Interviewer: Let's put the two chains on the table first. The target is a flavin reductase-like domain-containing protein from bacteria, possibly one domain of a longer protein: MKELNIMEATVLTSPNPLTLICSLNEDGTTNLAPICFVSYLSFNPPMVGFAAGKQSHTGKRVRETGKVIVTVPGKDLSQAIMACGSSTGASCHKVEENHIEMTSVEGSDIQIPTDTRLAMVATLQQSVEVGDHILHICQVDKFLGDDSKEGLYAWNGFGKVAPAKED
The binder is a nanobody, a single antibody domain of 115 residues, and this is the starting baseline: QVQLQESGGGLVQPGGSLRLSCAASGSNFEEYIMGWYRQPPGKQREWVATINTEGTPEYADSVKGRFAISRDNAKNTVYLQMNDLKPEDTAVYYCNAYSDFGMSWGQGTQVTVSS

Predicted starting complex, target first:
Amino acid sequence: MKELNIMEATVLTSPNPLTLICSLNEDGTTNLAPICFVSYLSFNPPMVGFAAGKQSHTGKRVRETGKVIVTVPGKDLSQAIMACGSSTGASCHKVEENHIEMTSVEGSDIQIPTDTRLAMVATLQQSVEVGDHILHICQVDKFLGDDSKEGLYAWNGFGKVAPAKED
Amino acid sequence: QVQLQESGGGLVQPGGSLRLSCAASGSNFEEYIMGWYRQPPGKQREWVATINTEGTPEYADSVKGRFAISRDNAKNTVYLQMNDLKPEDTAVYYCNAYSDFGMSWGQGTQVTVSS
């Protein structure tokens, strides 16, 4: 066993979970942020958590609106996801700049990419500071799925986006 | 993903100095932890220095007191000032950026310390 720093450890947990967090900008458009710090937290009620940096635009909008859609992106979004991860929604319109096709979700002002494997329409219940991140604890109000779409994961720590590899 | 480009490597005599630069693309540079790693000839890549989002540096024991990492968020650039260079500092030096999503490596810049 060799002592590692956290970067080296994230390589060894690859493939890491990957989500595309959808939130509502102040102008009513949808913001997209790739986030790997995600987990199911409860079955009853169904709950999901994600952690975003303390200064994250996505985290701020989720805490201000109390609403979020946590998605598992489809395979064809890989390039758009990598582009979204190199900019902030505070200073750019990621959907328009990356030509991401979006669709509406009934009962929500937040849109999702059409190329979505799973959407968790959720309401923020609590947020907790955890080191340099904030954990957003959300109750899932509705699950929407399309299992015909192959999902994406983070590889090489958080540096590469690809489907899972099967034997 | 953020793209990284190193510069400033070269040939230097023992006791000399070099300053490496790493330019990053992207509007979220200040959210990345930046670092320098090196790969000596025939050896594995090893950590040299890291600077967090608040500007706090950390160093490997082998370079403490000789190397200084800094960042300029307005220029999307991280620097490694290398002083009192020794032959064992000869390596390809790589810039690295990572966050809760996104990890990138530069292509590397050669530093050769030759007596």
């Amino acid at each position: 066993m060799k002592e590692l720093n956290i970067m080296e450890a994230t390589v060894l947990t690859s493939p890491n979970p990957l989500t595309l967090i959808c939130s509502l900008n102040e102008d009513g458009t949808t913001n997209l942020a790739p986030i790997c710090f995600v987990s199911y937290l409860s079955f009853n009620p169904p709950m999901v958590g994600f952690a975003a940096g303390k200064q994250s635009h996505t985290g701020k909008r989720v805490r201000e609106t109390g609403k979020v859609i946590v998605t598992v992106p489809g395979k064809d979004l890989s390039q758009a996801i990598m582009a979204c991860g190199s900019s902030t929604g505070a200073s750019c319109h990621k959907v328009e700049e990356n030509h991401i096709e979006m669709t509406s979700v009934e009962g929500s002002d937040i849109q999702i990419p059409t190329d979505t494997r799973l959407a968790m329409v959720a309401t923020l219940q609590q947020s907790v500071e955890v080191g340099d991140h904030i954990l957003h604890i959300c109750q899932v109000d509705k699950f929407l799925g399309d299992d015909s779409k192959e999902g994406l994961y983070a590889w090489n720590g958080f540096g590469k986006v690809a489907p899972a590899k099967e034997d | 993903q953020v793209q990284l480009q190193e510069s400033g490597g070269g040939l230097v005599q023992p006791g000399g100095s070099l300053r490496l630069s790493c330019a990053a693309s992207g509007s979220n540079f200040e959210e990345y932890i930046m670092g320098w790693y090196r790969q000596p000839p025939g050896k594995q890549r090893e950590w040299v220095a890291t600077i967090n989002t608040e500007g706090t540096p950390e160093y490997a024991d082998s370079v403490k007191g000789r190397f200084a990492i800094s960042r300029d968020n307005a220029k999307n650039t991280v620097y490694l000032q290398m002083n009192d260079l020794k032959p064992e500092d000869t390596a390809v030096y790589y810039c690295n950026a990572y966050s809760d999503f996104g990890m990138s490596w530069g292509q590397g810049t050669q530093v050769t310390v030759s007596s």
How does it sit?

Designer: Mostly on its third loop, CDR3. Residues are counted straight along each chain, not by an antibody scheme. In the model, the binder's F101 sits among the target's L18, P34, C36, I81, M82, G85 and V161, a largely greasy pocket. Next to it, D100 packs against F37 and H133 and hydrogen-bonds to H133. G102 pairs backbone to backbone with the target's F158, M103 rests on M7 and N156, and Y98 also meets M7. Outside CDR3, Y37 hydrogen-bonds to N5, Q1 lies against M82, and N28 in CDR1 packs on S86 and S87 and hydrogen-bonds to the backbone of G85. Keep in mind that everything here, structures and binding results alike, is computed; nothing has been measured.

Interviewer: The first mutant has one CDR3 change, F101I. Up, down or flat?

Designer: Down, by prediction, so the baseline stays. F101 fills that greasy pocket, and with isoleucine the model no longer gives a placement worth trusting. Isoleucine is greasy too, but it is smaller and has no aromatic ring, so it probably fills the space less well.

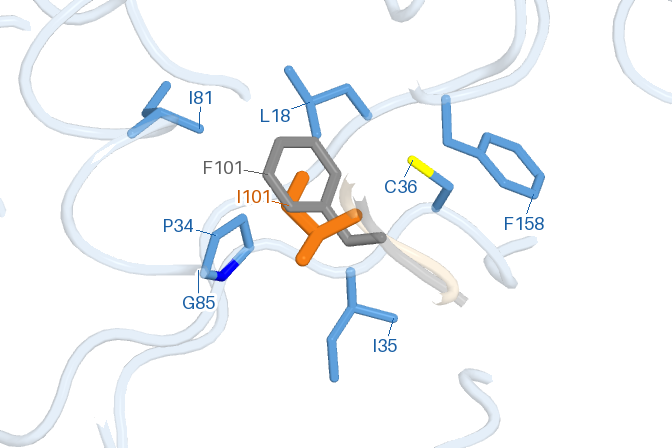
F101I, with the old side chain in gray, the new one in orange and target residues including L18, P34, C36 and I81 in blue. Dashes in these pictures mark polar contacts in a single prediction; only those that persist from model to model count as bonds in the text.

Interviewer: Next, two changes together: S27A in CDR1 and S99Y in CDR3. Is this mutant a weaker or stronger partner for the target?

Designer: Weaker, the model suggests, and the baseline stays. Both serines start with only light contact, S27 near the target's S86, S87 and T88, and S99 near F158. Neither replacement gets a reliable position. The contacts don't explain the drop, and the pair can't tell us which change matters.

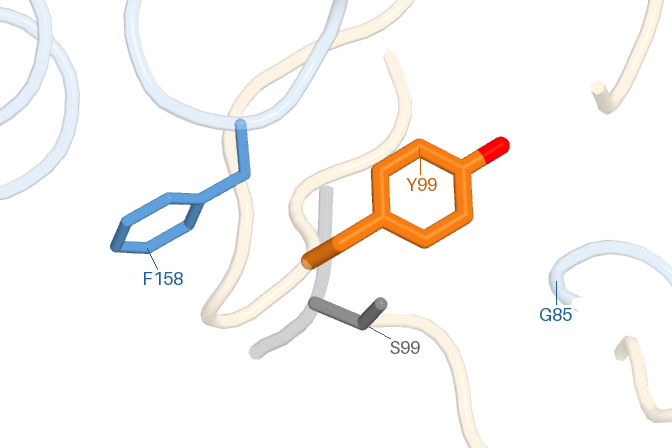
S99Y laid onto the earlier design's pose, near the target's G85 and F158.

Interviewer: S99Y appears again, now beside D100W. Does that tighten or loosen the grip?

Designer: Loosen it, according to the prediction; the baseline is unchanged. D100 starts with its hydrogen bond to H133 and its packing on F37 and H133. Tryptophan is large and uncharged, so it likely can't replace what the small acid does there. Still, S99Y is present too, and neither new side chain is placed with confidence.

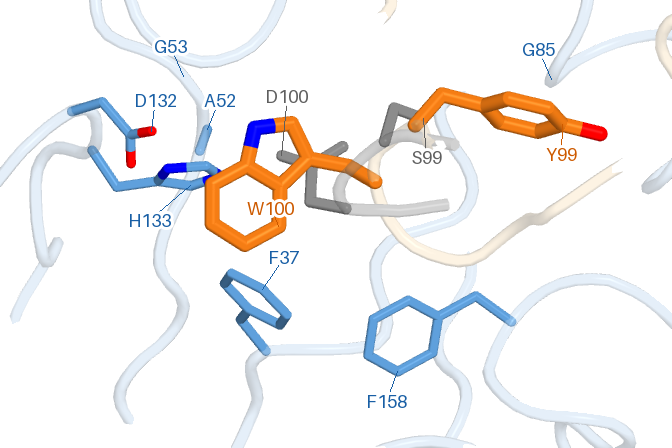
D100W and S99Y laid onto the earlier design's pose, near the target's F37, H133 and F158.

Interviewer: Now Y98F with S99R, both in CDR3. If we swap them in, does the binder hold on any differently?

Designer: Yes, it is predicted to hold on better, and this mutant becomes the baseline. Y98 packs only on the target's M7, while F98 reaches M7, T10 and F158. Losing the tyrosine's hydroxyl probably suits that mostly greasy patch. R99 only grazes G85 and F158. There are costs elsewhere: N28 loses its hydrogen bond to G85 and its packing on S86, and the binder's D61 now lies near E3, another acid. The two changes arrive together, so the gain can't be assigned to either.

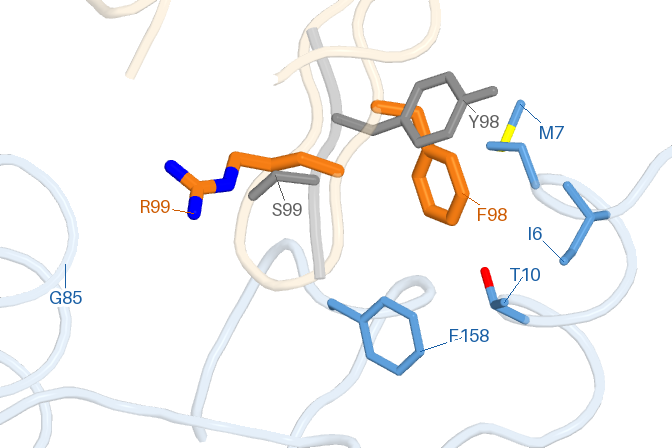
Y98F and S99R, near the target's M7, T10, G85 and F158.

Interviewer: From that new baseline, a single change: D100S. In which direction does it push binding?

Designer: Downward, and far, in the model's ranking. The baseline stays. S100 still packs on F37 but loses both the packing and the hydrogen bond to H133. New contacts, Q1 on M82 and R99 to the backbone of G85, don't make up for it. Serine is polar but smaller and uncharged, which is probably why it falls short.

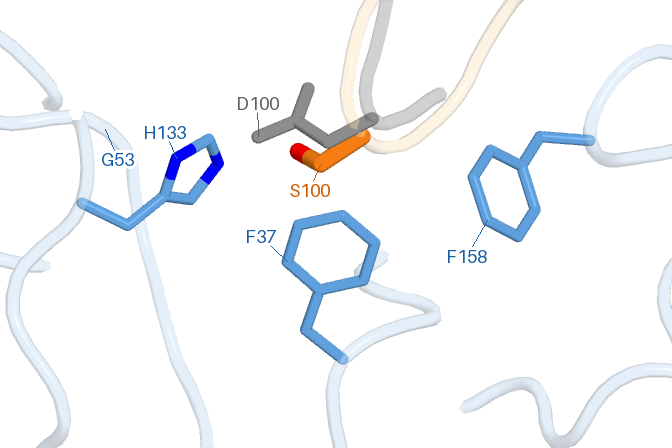
D100S, near the target's F37, G53, H133 and F158.

Interviewer: Then T53M in CDR2 together with F101Y in CDR3. Up, down or flat?

Designer: Down, as predicted, with no change of baseline. M53 gains packing on the target's D132, where T53 has no steady contact. But Y101 keeps only P34 and G85 out of the seven pocket residues F101 touches. The added hydroxyl is a likely misfit in a greasy pocket, though this pair alone doesn't separate the two changes.

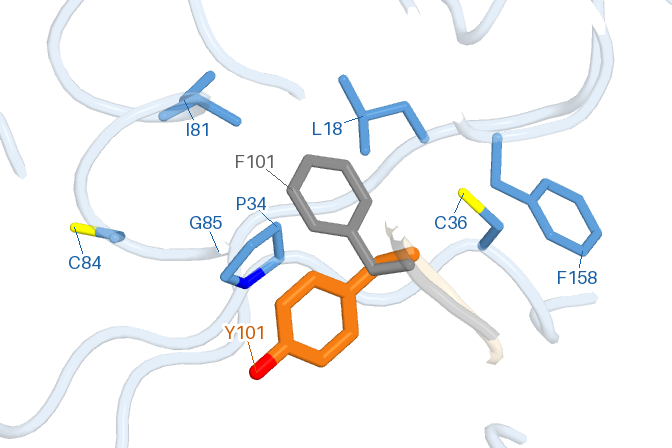
F101Y, near the target's L18, P34, I81, G85 and F158.

Interviewer: The next mutant carries two neighboring changes, D100E and F101H. Weaker or stronger?

Designer: Much weaker, it's predicted, so the baseline holds. Neither new side chain settles into a dependable position. Histidine is more polar than phenylalanine, a probable drawback in the pocket. Glutamate keeps the negative charge but is longer than aspartate, and its own effect stays hidden behind the other change.

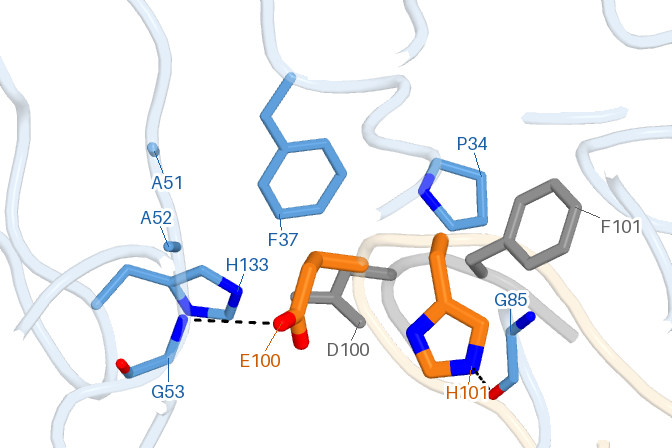
D100E and F101H, near the target's P34, F37, G85 and H133.

Interviewer: Two glutamines now, N96Q and G102Q, both in CDR3. Tighten or loosen?

Designer: Loosen, and by a wide margin, in the prediction. The baseline remains. N96 only brushes the target's M7, but G102 pairs its backbone with that of F158. Glycine has no side chain, so adding a long one may crowd that pairing. That is only an inference, since the model gives no trustworthy position for either glutamine and the changes come as a pair.

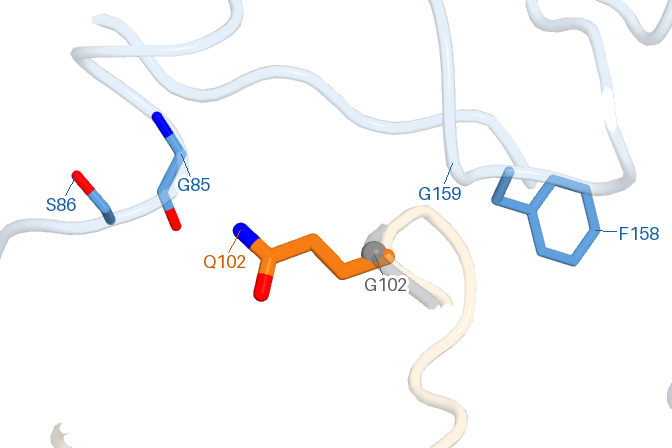
G102Q laid onto the earlier design's pose, near the target's G85, S86, F158 and G159.

Interviewer: What about T53G in CDR2 with N96Y in CDR3? Does the binder hold on any differently?

Designer: Yes, it is expected to lose hold badly, and the baseline stays put. That is hard to read from the contacts: T53 has no steady partner on the target, N96 has only a light touch on M7, and neither replacement is placed reliably. Which change does the damage is unknown.

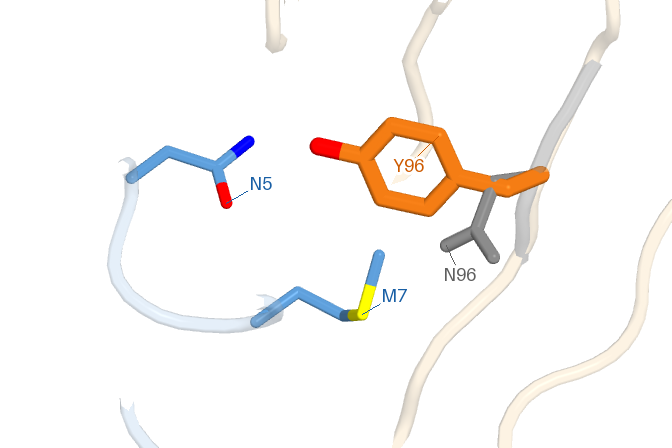
N96Y laid onto the earlier design's pose, near the target's N5 and M7.

Interviewer: Back to position 100 with a single change, D100I. Which direction?

Designer: Sharply downward, by the model's estimate, with the baseline kept. Isoleucine is greasy and uncharged, and its side chain can't form the hydrogen bond that D100 makes with H133. That loss is the likeliest reason, although the model offers no firm position for I100.

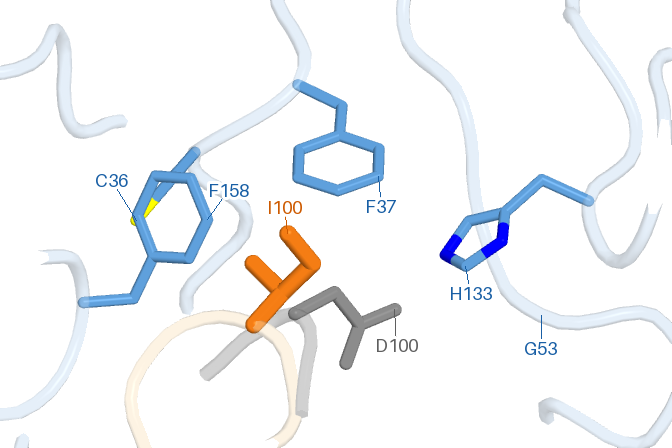
D100I laid onto the earlier design's pose, near the target's F37, G53, H133 and F158.

Interviewer: And R99K with D100T, side by side in CDR3: up, down or flat?

Designer: Down, a long way, in the prediction. The baseline is untouched. R99K keeps the positive charge at a spot that only skims G85 and F158. D100T removes the negative charge facing H133, which is the more plausible problem, but the mutant doesn't isolate it, and neither side chain is confidently placed.

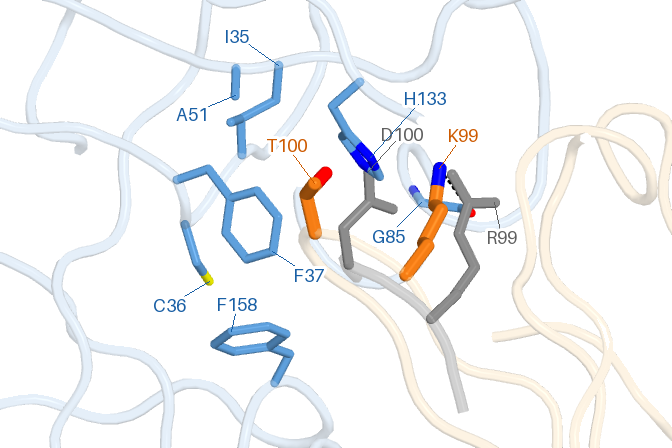
D100T and R99K, near the target's F37, G85, H133 and F158.

Interviewer: G102N comes by itself. Weaker or stronger partner?

Designer: Far weaker, as modelled, and the baseline carries on. This time position 102 stands alone. G102 matters through its backbone pairing with F158, and even asparagine's modest side chain seems to be more than the spot tolerates. The model finds no dependable position for N102.

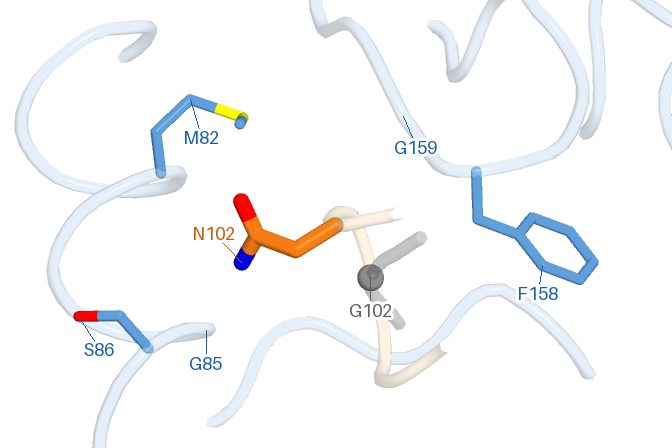
G102N, near the target's M82, G85, S86 and F158.

Interviewer: F101Y returns, this time without T53M. Tighten or loosen?

Designer: Loosen it, heavily, the model predicts; the same baseline stands. So tyrosine alone is enough to spoil the prediction. It keeps the aromatic ring and adds a polar hydroxyl, which probably sits poorly among L18, P34, I81, M82 and V161. Y101 has no confident placement here.

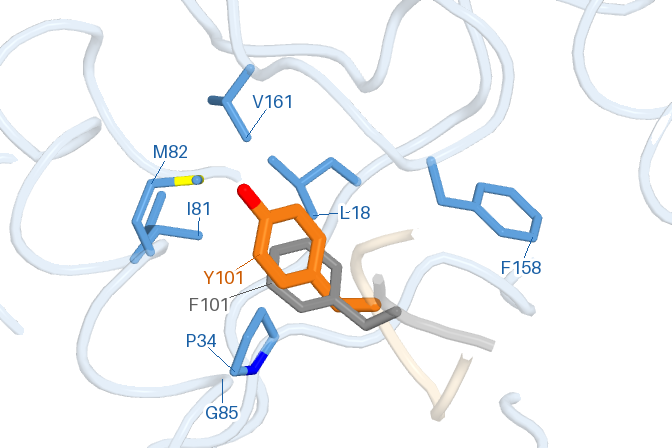
F101Y, near the target's L18, P34, I81, M82 and V161.

Interviewer: Over to CDR1 for S27Y, on its own. Does the binder hold on any differently?

Designer: Yes, it holds on better in the prediction, and Y27 joins the baseline. The contacts don't say why: neither S27 in the current baseline nor Y27 has a steady partner on the target.

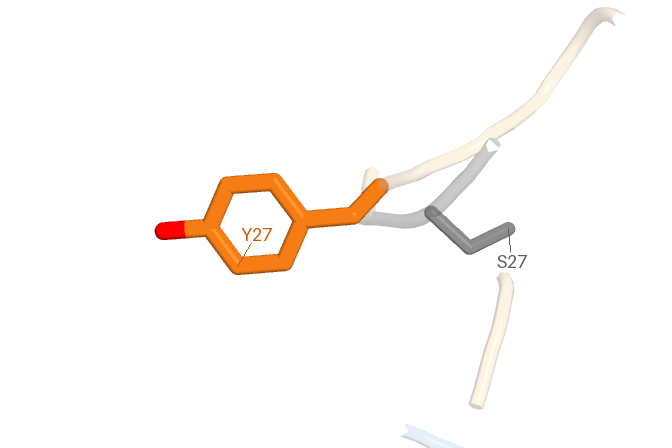
S27Y, with no target residue close enough to be drawn.

Interviewer: Two CDR3 changes next, N96K and F101L. In which direction do they push binding?

Designer: Strongly downward, it's predicted, leaving the baseline alone. Leucine is greasy, like phenylalanine, but smaller and without the ring, so it likely leaves the pocket underfilled. N96K adds a positive charge near M7 and may contribute. Neither is placed with any certainty.

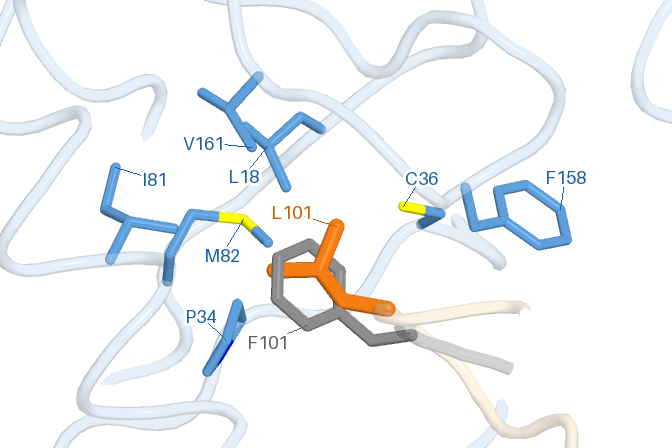
F101L, near the target's L18, P34, I81, M82 and V161.

Interviewer: Now F98L with D100R. Up, down or flat?

Designer: Down, and steeply, on the model's ranking. The baseline doesn't move. D100R reverses the charge beside H133, while F98L gives up the ring that packs on M7, T10 and F158. Either could hurt, the mutant can't say which, and the model commits to no position for them.

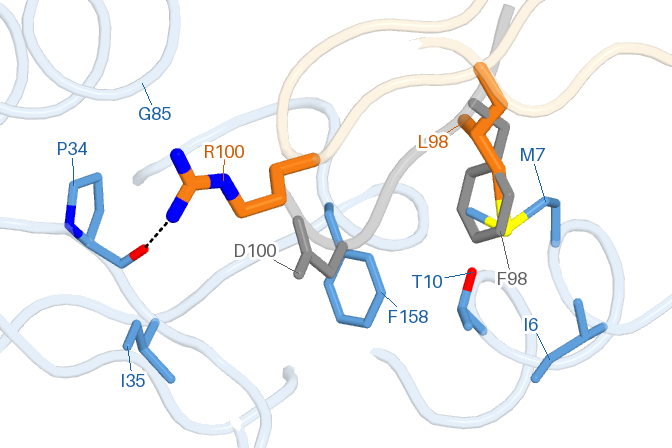
D100R and F98L, near the target's M7, T10, G85 and F158.

Interviewer: And N28D in CDR1 with T50I in CDR2: weaker or stronger?

Designer: Stronger, by prediction, and this mutant becomes the baseline. T50 only grazes the target's N5, whereas I50 packs on it, and the binder's W47 now packs on L4. The larger, greasier side chain at 50 probably helps. D28 lightly touches S87 and T88, where N28 lightly touches S86. In exchange, Y37 no longer packs on N5, and R45 loses a backbone hydrogen bond to K2. The credit has to be shared.

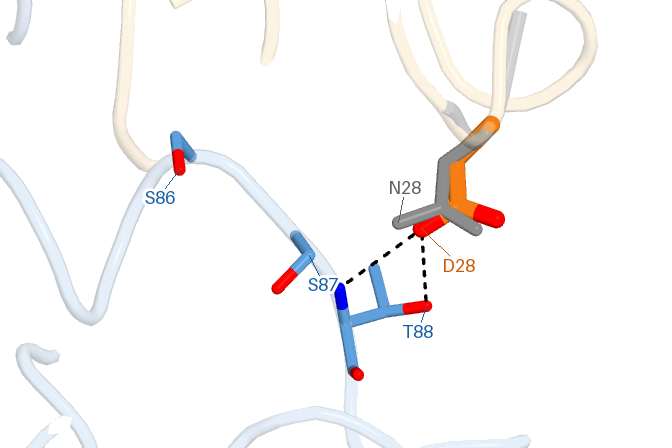
N28D, near the target's S86, S87 and T88.

Interviewer: So where does that leave us?

Designer: With that last mutant as the overall best, predicted to bind far better than the start. It carries S27Y, N28D, T50I, Y98F and S99R: QVQLQESGGGLVQPGGSLRLSCAASGYDFEEYIMGWYRQPPGKQREWVAIINTEGTPEYADSVKGRFAISRDNAKNTVYLQMNDLKPEDTAVYYCNAFRDFGMSWGQGTQVTVSS

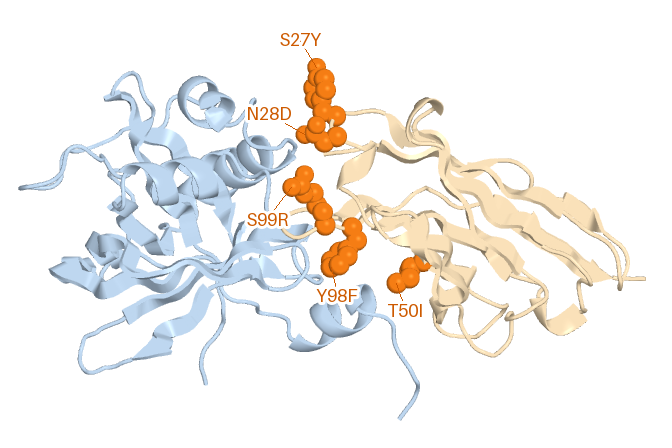
The whole final complex, target in pale blue and binder in pale orange, with the side chains that differ from the start as orange spheres.

Interviewer: What does this target want from a binder?

Designer: The predictions favor a CDR3 that stays nearly fixed at three neighboring positions. At 101 they favor phenylalanine, a full, nonpolar ring for the pocket around L18, P34, I81, M82 and V161. Isoleucine and tyrosine each fare worse alone, and leucine and histidine do so in company. At 100 they favor aspartate, facing F37 and H133. Serine and isoleucine fail there alone; tryptophan, threonine, arginine and even glutamate fail only in pairs, so those are less certain. At 102 they favor glycine: asparagine alone is heavily penalized, and glutamine is too, alongside another change.

Around that core, phenylalanine at 98 looks suited to M7, T10 and F158, and isoleucine at 50 to N5, but both arrive with partners. Tyrosine at 27 helps by itself, for reasons the contacts don't show. Position 96 deserves caution, since glutamine, tyrosine and lysine all appear in much weaker mutants, though never alone. Above all, the predictions advise against polar or undersized side chains in the pocket, loss of the acid beside H133, and any side chain at 102.